Binding a Bacterial Antidote Protein: One Substitution at a Time

How does a small protein grip a surface that is greasy in one place and charged in the next? Aromatic and aliphatic side chains here call for nonpolar cover, but acidic residues and a histidine sit close by, so a binder must bury one kind of chemistry without mishandling the other. The surface belongs to an addiction module antidote protein from Pseudomonadota; antidotes of this kind neutralise a partner toxin. All structures and binding effects described here are computed predictions, not measurements.

Target: MAKVELIPFDPAEELDTPEGIAEFLAAAFETGDSAYIVHAIGVAAKAKGMTDIAEKTGLNRQSLYRAFSEKGNPQLDTVIKVLSAFGVDLSAKLHQPENHHDSHPA
Starting binder, 74 residues: SEKEEKEWKAKIKAIIKFAEENGIKINEPPEGEDPLTALSFLHFQLRRKDPSILKNPKYKELFKEALKADAKLQ

The predicted pose of the binder on its target:
Amino acid sequence: MAKVELIPFDPAEELDTPEGIAEFLAAAFETGDSAYIVHAIGVAAKAKGMTDIAEKTGLNRQSLYRAFSEKGNPQLDTVIKVLSAFGVDLSAKLHQPENHHDSHPA
Amino acid sequence: SEKEEKEWKAKIKAIIKFAEENGIKINEPPEGEDPLTALSFLHFQLRRKDPSILKNPKYKELFKEALKADAKLQ
Repeated sequence: MAKVELIPFDPAEELDTPEGIAEFLAAAFETGDSAYIVHAIGVAAKAKGMTDIAEKTGLNRQSLYRAFSEKGNPQLDTVIKVLSAFGVDLSAKLHQPENHHDSHPA
Repeated sequence: SEKEEKEWKAKIKAIIKFAEENGIKINEPPEGEDPLTALSFLHFQLRRKDPSILKNPKYKELFKEALKADAKLQ
């Protein structure tokens, strides 16, 4: 029996590293939904420890909870500071429409 | 309310069923997790296992419906 793919996703383990956080946030960014994205950043921040994130960013802990709640609308500077505390850079990606198989005519 | 929570749970089940119909096994969200966090874990698992499925129109509809159900719950 070779069912190695049965090893499940473990959210605590995946969000413990900058690589895991970056991948998790990339999935959220791809949705284009601002409330969802803000919440996803909050999920990562809670996984790292909200006290530690507050210390690294110089932000009040209650302000972080409010900013990254479902109804939060944090300033871009706040988002960048929190991402930096994760060890994650802000970047841009070209929006890709549905794939087109005829993109390479002979 | 119980009605809105039941609706949200149905949307989550629909995403899991969709994944299974496409040959993708994903884990259910942990019990007691808040709705949007639970959705984010399902979305992340799907992206990891088959990124192309996130562009499927049926998935996009299911994801949008889950967001709507969460908004009603809040």

On the target, Phe9, Leu15, Phe24 and Tyr36 offer nonpolar or aromatic surface. Glu13, Glu14, Glu23, Glu30 and Glu70 bring negative charge, and His39 lies near Tyr36. The binder meets them mainly with its second helix, helped by the loop before it and by helix 4. Each round tests a substitution on the working design, which changes only when a variant is predicted to bind better.

1. Asp34 sits in the binder's loop just before helix 2. Would D34N be a step backward for this binder? Prediction: Yes, binding worsens, so the starting binder stays the working design. Asp34 hydrogen-bonds to target His39, whereas Asn34 only grazes it. Binder Leu36, Thr37 and Arg47 also lose packing on Glu70, Val43 and Glu30. Asparagine is close to aspartate in size but has no charge, and a negative charge may suit the histidine better.

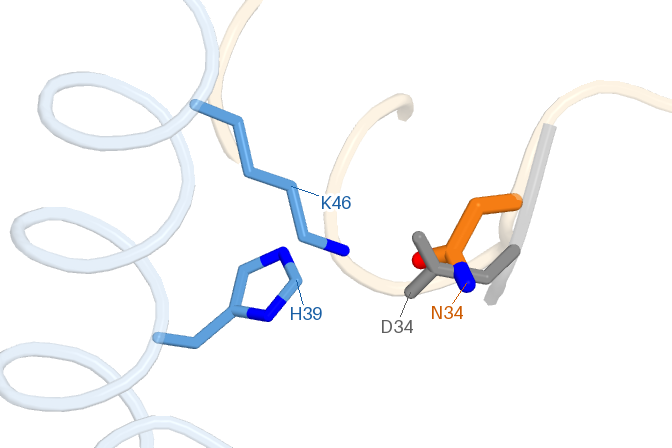
D34N in close-up, with the old side chain in gray, the new one in orange, and target residues His39 and Lys46 in blue. These views use one predicted model apiece and draw its polar contacts as dashes; the discussion ignores those that don't recur across predictions.

2. Pro30 lies in the same loop and has no steady contact with the target. I'm sorry to bother you, but could you say whether P30K is a favourable change for binding the target? Prediction: Yes, very favourable, and P30K joins the working design. Lys30 itself does little more than brush target Ala12. Elsewhere, binder Asn27 gains a side-chain hydrogen bond to the backbone of Phe9, and Phe41 moves from Phe9 to Ala12 and Leu15. A positive charge may suit this acidic target, but no salt bridge appears, and the contacts explain the large gain only in part.

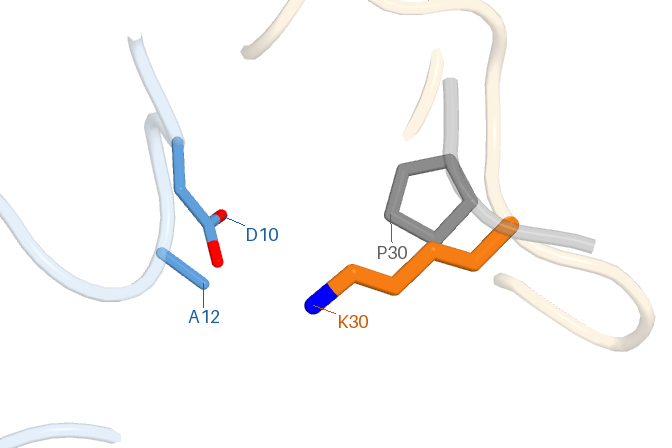
P30K in close-up, with target residues Asp10 and Ala12.

3. Ser40, on helix 2, packs against target Phe24 and Tyr36. How would you describe the impact of S40D on binding? Prediction: Positive, most likely, so S40D is carried forward alongside P30K. Asp40 hydrogen-bonds to Tyr36 and His39 while packing on Phe9 and Phe24. The pose shifts: binder His43 now packs on Phe24 and Phe44 on Leu15, although Asp34 gives up its hydrogen bond to His39. The likely benefit is a charged, polar group beside two polar partners.

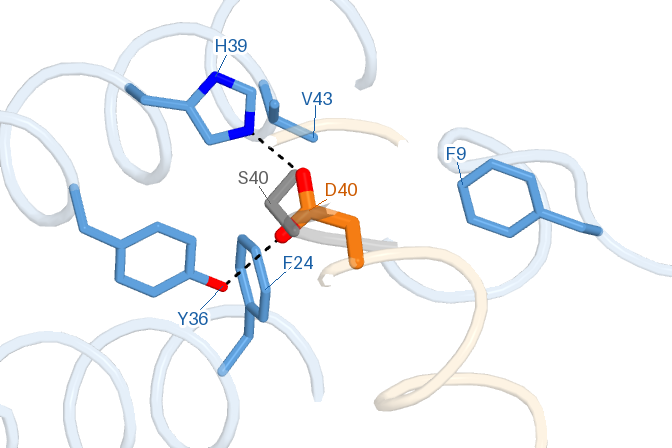
S40D in close-up, with target residues Phe9, Phe24, Tyr36, His39 and Val43.

4. The same position can be made greasy. After D40I, does the binder bind the target more or less avidly? Prediction: Less avidly, it seems, and Asp40 stays. Ile40 packs on target Phe24, Tyr36, His39 and Ala40 but cannot replace the side-chain hydrogen bonds to Tyr36 and His39. Binder Asp34 and Thr37 regain hydrogen bonds to His39, while His43 leaves Phe24 and Phe44 leaves Leu15. Nonpolar contact here probably doesn't repay the lost polar ones.

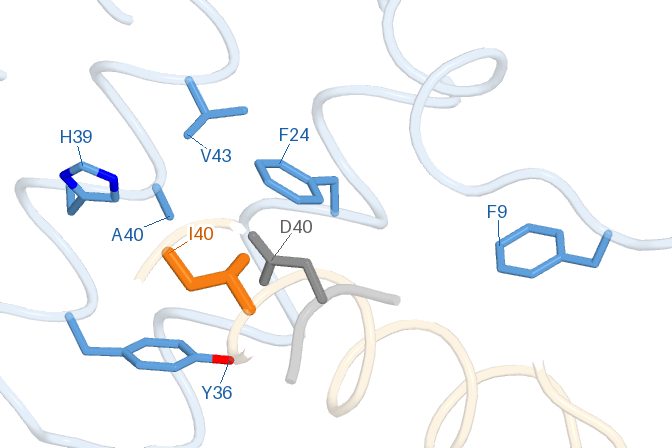
D40I in close-up, with target residues Phe9, Phe24, Tyr36, His39, Ala40 and Val43.

5. One turn further along helix 2, His43 packs on target Phe24. Is it true that H43R would leave binding to the target unaffected? Prediction: No, binding would drop sharply, so His43 is kept. The model never settles on a trustworthy arrangement for this variant, so new contacts can't be read from it. Arginine is longer and carries a full positive charge, which may fit poorly where a histidine rests against an aromatic ring.

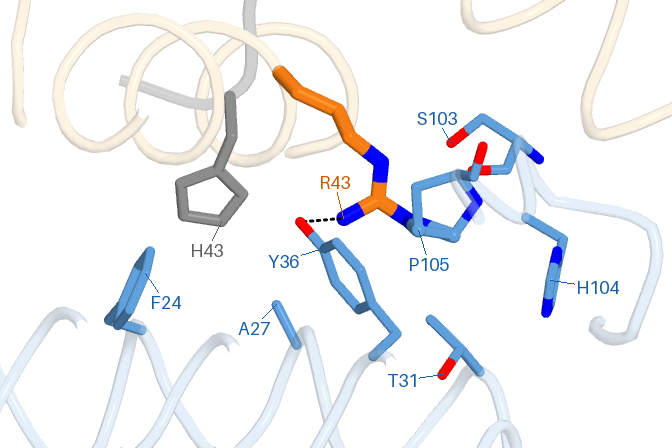
H43R in close-up, with target residues Phe24, Ala27, Thr31, Tyr36, Ser103, His104 and Pro105.

6. Phe44, also on helix 2, packs on target Phe9, Glu14, Leu15 and Phe24. Would F44E be a step backward for this binder? Prediction: Yes, binding worsens greatly, and Phe44 remains. Again the modelled complex is too uncertain for its contacts to be trusted. The chemistry suggests a reason: glutamate replaces a nonpolar side chain with a negative charge, among greasy residues and close to the target's own Glu14.

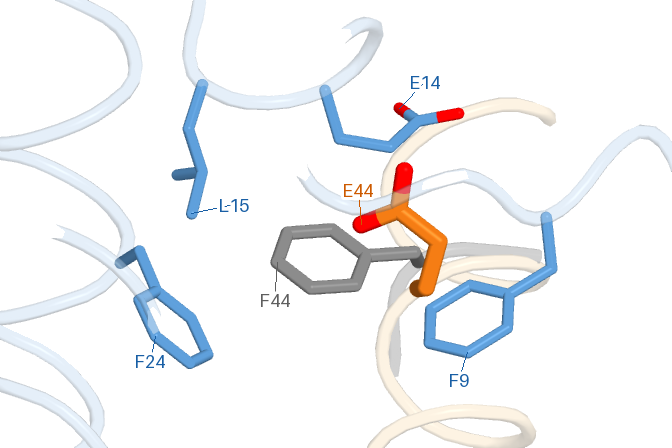
F44E laid onto the earlier design's pose, with target residues Phe9, Glu14, Leu15 and Phe24.

7. Pro57 is on helix 4, where it packs on target Glu98. I'm sorry to bother you, but could you say whether P57K is a favourable change for binding the target? Prediction: Neutral, neither favourable nor harmful, so Pro57 is retained. Lysine could in principle attract Glu98, but Lys57 finds no steady partner in the model. The proline's contact is lost without a predicted penalty, which suggests that it contributes little.

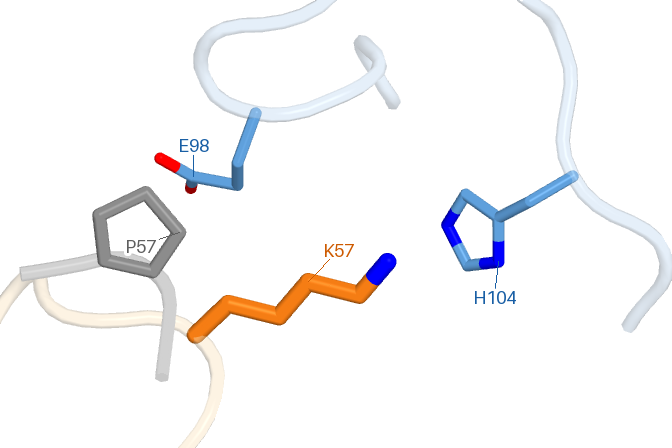
P57K in close-up, with target residues Glu98 and His104.

8. Phe41, back on helix 2, packs on target Phe9. How would you describe the impact of F41H on binding? Prediction: Strongly negative, most likely, and Phe41 stays. His41 still touches Phe9 and adds Pro11, so the direct contacts alone don't explain the fall. The pose shifts, though, and binder Asp40 leaves Phe9 while His43 leaves Phe24. Histidine is aromatic but smaller and more polar than phenylalanine, so it may cover this greasy patch less well.

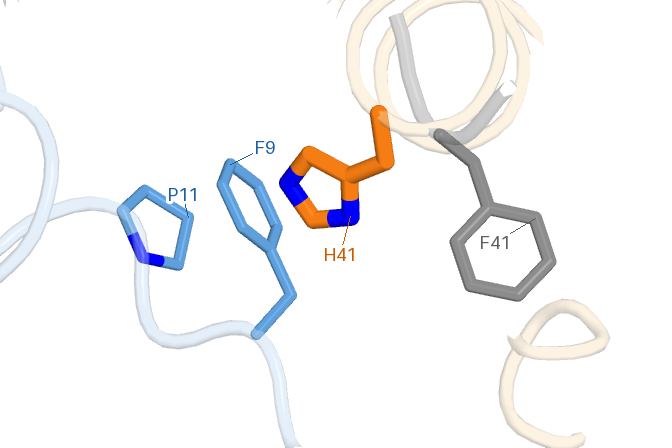
F41H in close-up, with target residues Phe9 and Pro11.

9. In the working design, Asp34 no longer bonds to His39 and instead sits near target Glu70, a like charge. After D34E, does the binder bind the target more or less avidly? Prediction: Far less avidly, it seems, so Asp34 is kept. Glu34 moves away from Glu70 and just reaches Lys46, yet the pose shifts and binder Asp40, His43 and Phe44 lose packing on Phe9, Phe24 and Leu15. The charge is unchanged, so the extra length is the likelier problem.

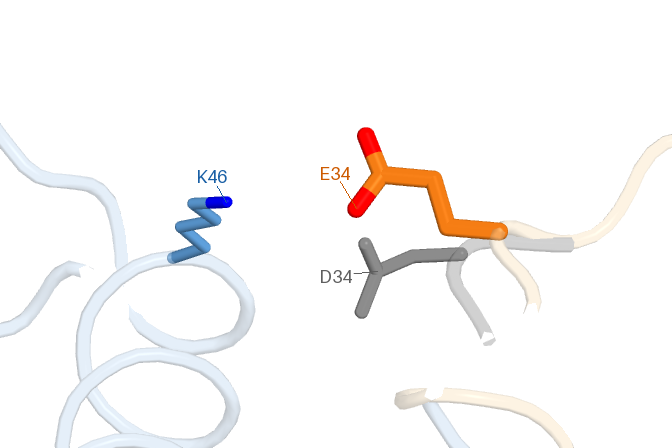
D34E with the old binder laid onto the new pose, and target residue Lys46.

10. Leu67, on helix 4, packs on target Thr31, Asp33 and Tyr36. Is it true that L67I would leave binding to the target unaffected? Prediction: No, binding would drop, and Leu67 remains. Ile67 packs on the same three residues, so the listed contacts don't account for the loss. Isoleucine matches leucine in size and polarity but branches differently, so a poorer fit is possible.

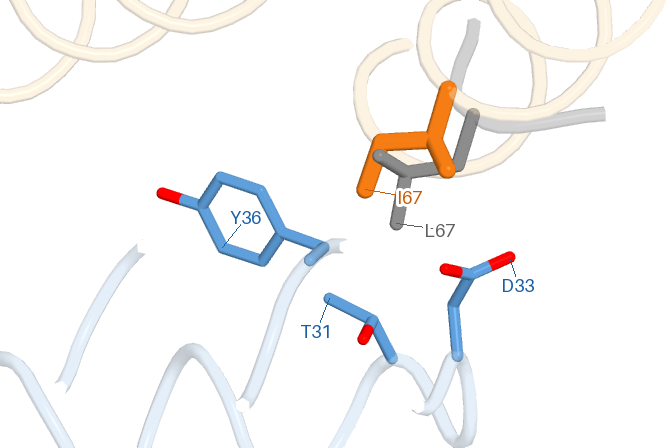
L67I in close-up, with target residues Thr31, Asp33 and Tyr36.

11. Arg47, on helix 2, forms a salt bridge with target Glu23, packs on Gly20, and hydrogen-bonds through its side chain to the backbone of Glu14 and Gly20. Would R47S be a step backward for this binder? Prediction: Yes, binding worsens greatly, so Arg47 is kept. Ser47 has only a faint contact with Ala27. The pose also shifts, and binder His43 and Phe44 lose packing on Phe24 and Glu14. Serine is probably too short, and lacks the positive charge, to do arginine's work.

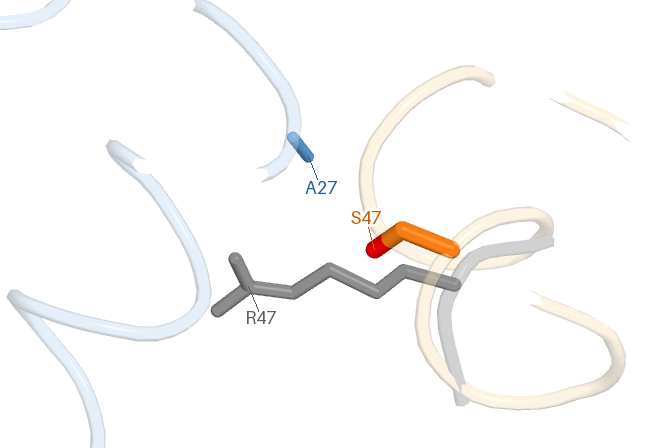
R47S with the old binder laid onto the new pose, and target residue Ala27.

12. Leu67 can also be given a charge. I'm sorry to bother you, but could you say whether L67K is a favourable change for binding the target? Prediction: No, highly unfavourable, and Leu67 stays. Lys67 gains a salt bridge with target Asp33 and still packs on Asp33 and Tyr36, but it loses Thr31. As the pose shifts, binder Leu36 leaves His39 and Asp40 leaves Phe9. The new charge pair evidently doesn't make up for the lost nonpolar side chain.

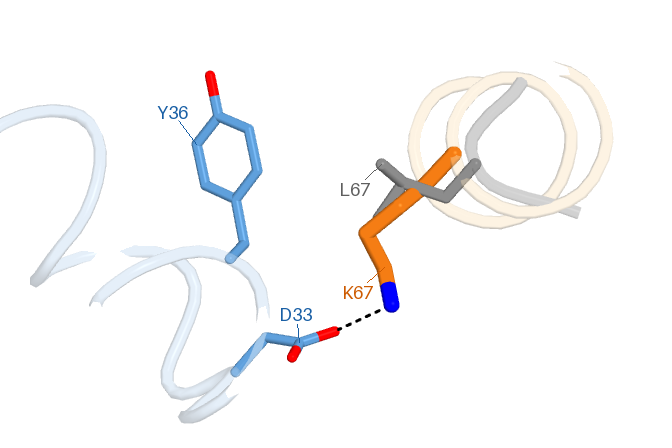
L67K with the old binder laid onto the new pose, and target residues Asp33 and Tyr36.

13. Leu36, at the start of helix 2, packs on target His39. How would you describe the impact of L36K on binding? Prediction: Strongly negative, most likely, so Leu36 is retained. Lys36 keeps the contact with His39 and adds a salt bridge to Glu70. However, the pose shifts, and binder Asp40 and His43 come away from Phe9 and Phe24. One possible reason is that a positive charge is less at home here than a nonpolar side chain.

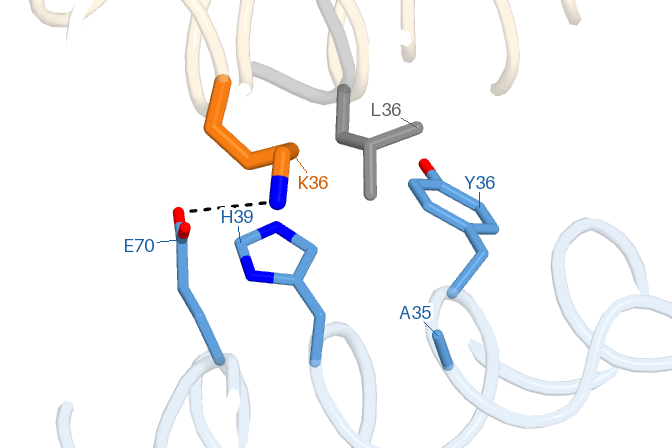
L36K in close-up, with target residues Ala35, Tyr36, His39 and Glu70.

14. Asp40 can be lengthened while keeping its charge. After D40E, does the binder bind the target more or less avidly? Prediction: Apparently neither; binding looks unchanged, and Asp40 stays in the working design. Glu40 keeps the hydrogen bond to target His39, swaps the one to Tyr36 for one to the backbone of Ala40, and packs on Phe24, Tyr36, His39 and Ala40. The pose shifts, but the retained negative charge and polar contacts may be what preserve predicted binding.

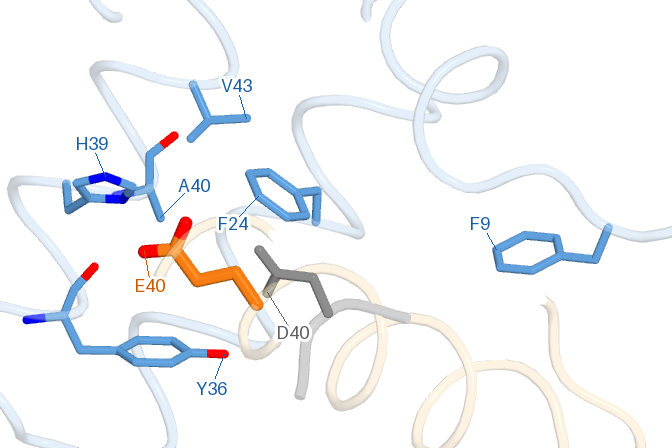
D40E in close-up, with target residues Phe9, Phe24, Tyr36, His39, Ala40 and Val43.

15. Asp34 can be cut back to almost nothing. Is it true that D34A would leave binding to the target unaffected? Prediction: No, binding would drop sharply, so Asp34 is kept. Ala34 makes only slight contact with target Ala12. Binder Leu36 trades His39 for Pro11 and Leu15, and Asp40 and His43 lose packing on Phe9 and Phe24. Removing the nearby like charge of Glu70's neighbour brings no predicted benefit; the small, uncharged alanine may simply leave too little polar character here.

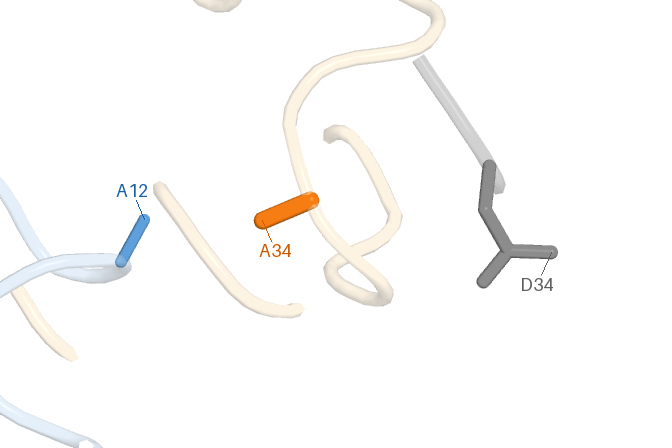
D34A with the old binder laid onto the new pose, and target residue Ala12.

16. Phe44 can stay nonpolar but lose its ring. Would F44L be a step backward for this binder? Prediction: No, more like standing still, and Phe44 is kept. Leu44 still packs on target Phe9, Glu14, Leu15 and Phe24, and adds Pro11. Binder Arg47 gains a salt bridge with Glu14, while Asp40 and His43 lose packing on Phe9 and Phe24. A nonpolar side chain seems to be enough here, with or without a ring.

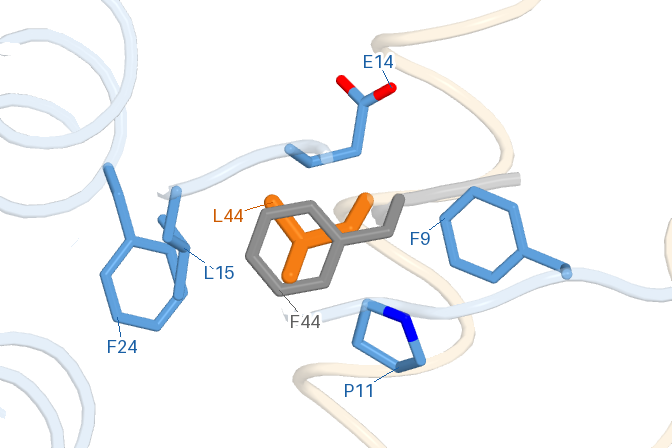
F44L in close-up, with target residues Phe9, Pro11, Glu14, Leu15 and Phe24.

The best design overall is the starting binder with P30K + S40D, predicted to bind far better than the start.

Final binder: SEKEEKEWKAKIKAIIKFAEENGIKINEPKEGEDPLTALDFLHFQLRRKDPSILKNPKYKELFKEALKADAKLQ

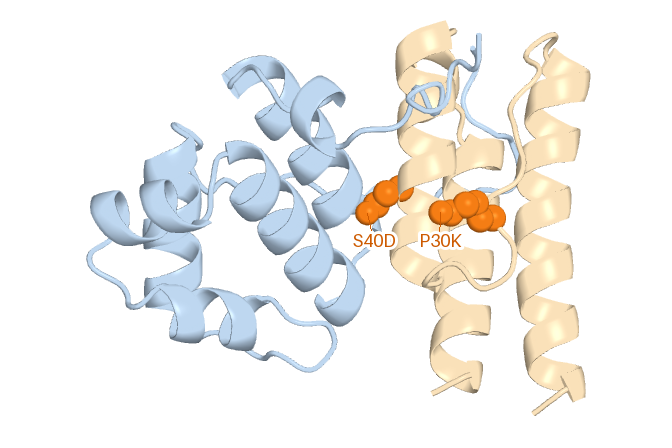
The whole final complex, with the target in pale blue, the binder in pale orange, and the side chains that differ from the start as orange spheres.

What does this target want from a binder? The predictions favor a second helix that is greasy on one side and carefully charged on the other. Positions 41 and 44 meet the patch around target Phe9, Leu15 and Phe24. Phenylalanine suits both, and leucine serves equally well at 44, while histidine at 41 and glutamate at 44 are strongly disfavored. Leucine is preferred at 36 and 67, where lysine fails despite gaining a salt bridge; at 67 even isoleucine is weaker.

Position 40 favors a negative side chain, aspartate or glutamate, near Tyr36 and His39, over serine or isoleucine. Position 47 favors arginine, which reaches Glu23 and the backbone near Gly20; only serine was tested against it. At 43, histidine is favored over arginine, the sole alternative tried. Position 34 is exacting: asparagine, glutamate and alanine are all predicted to be worse than aspartate, so neither charge nor size alone seems sufficient.

In the loop, lysine at 30 is strongly favored over proline, though the reason remains partly unclear. Position 57 appears tolerant. The main things to avoid are charge in the greasy patch, loss of the arginine at 47, and the assumption that one new salt bridge will pay for lost nonpolar packing.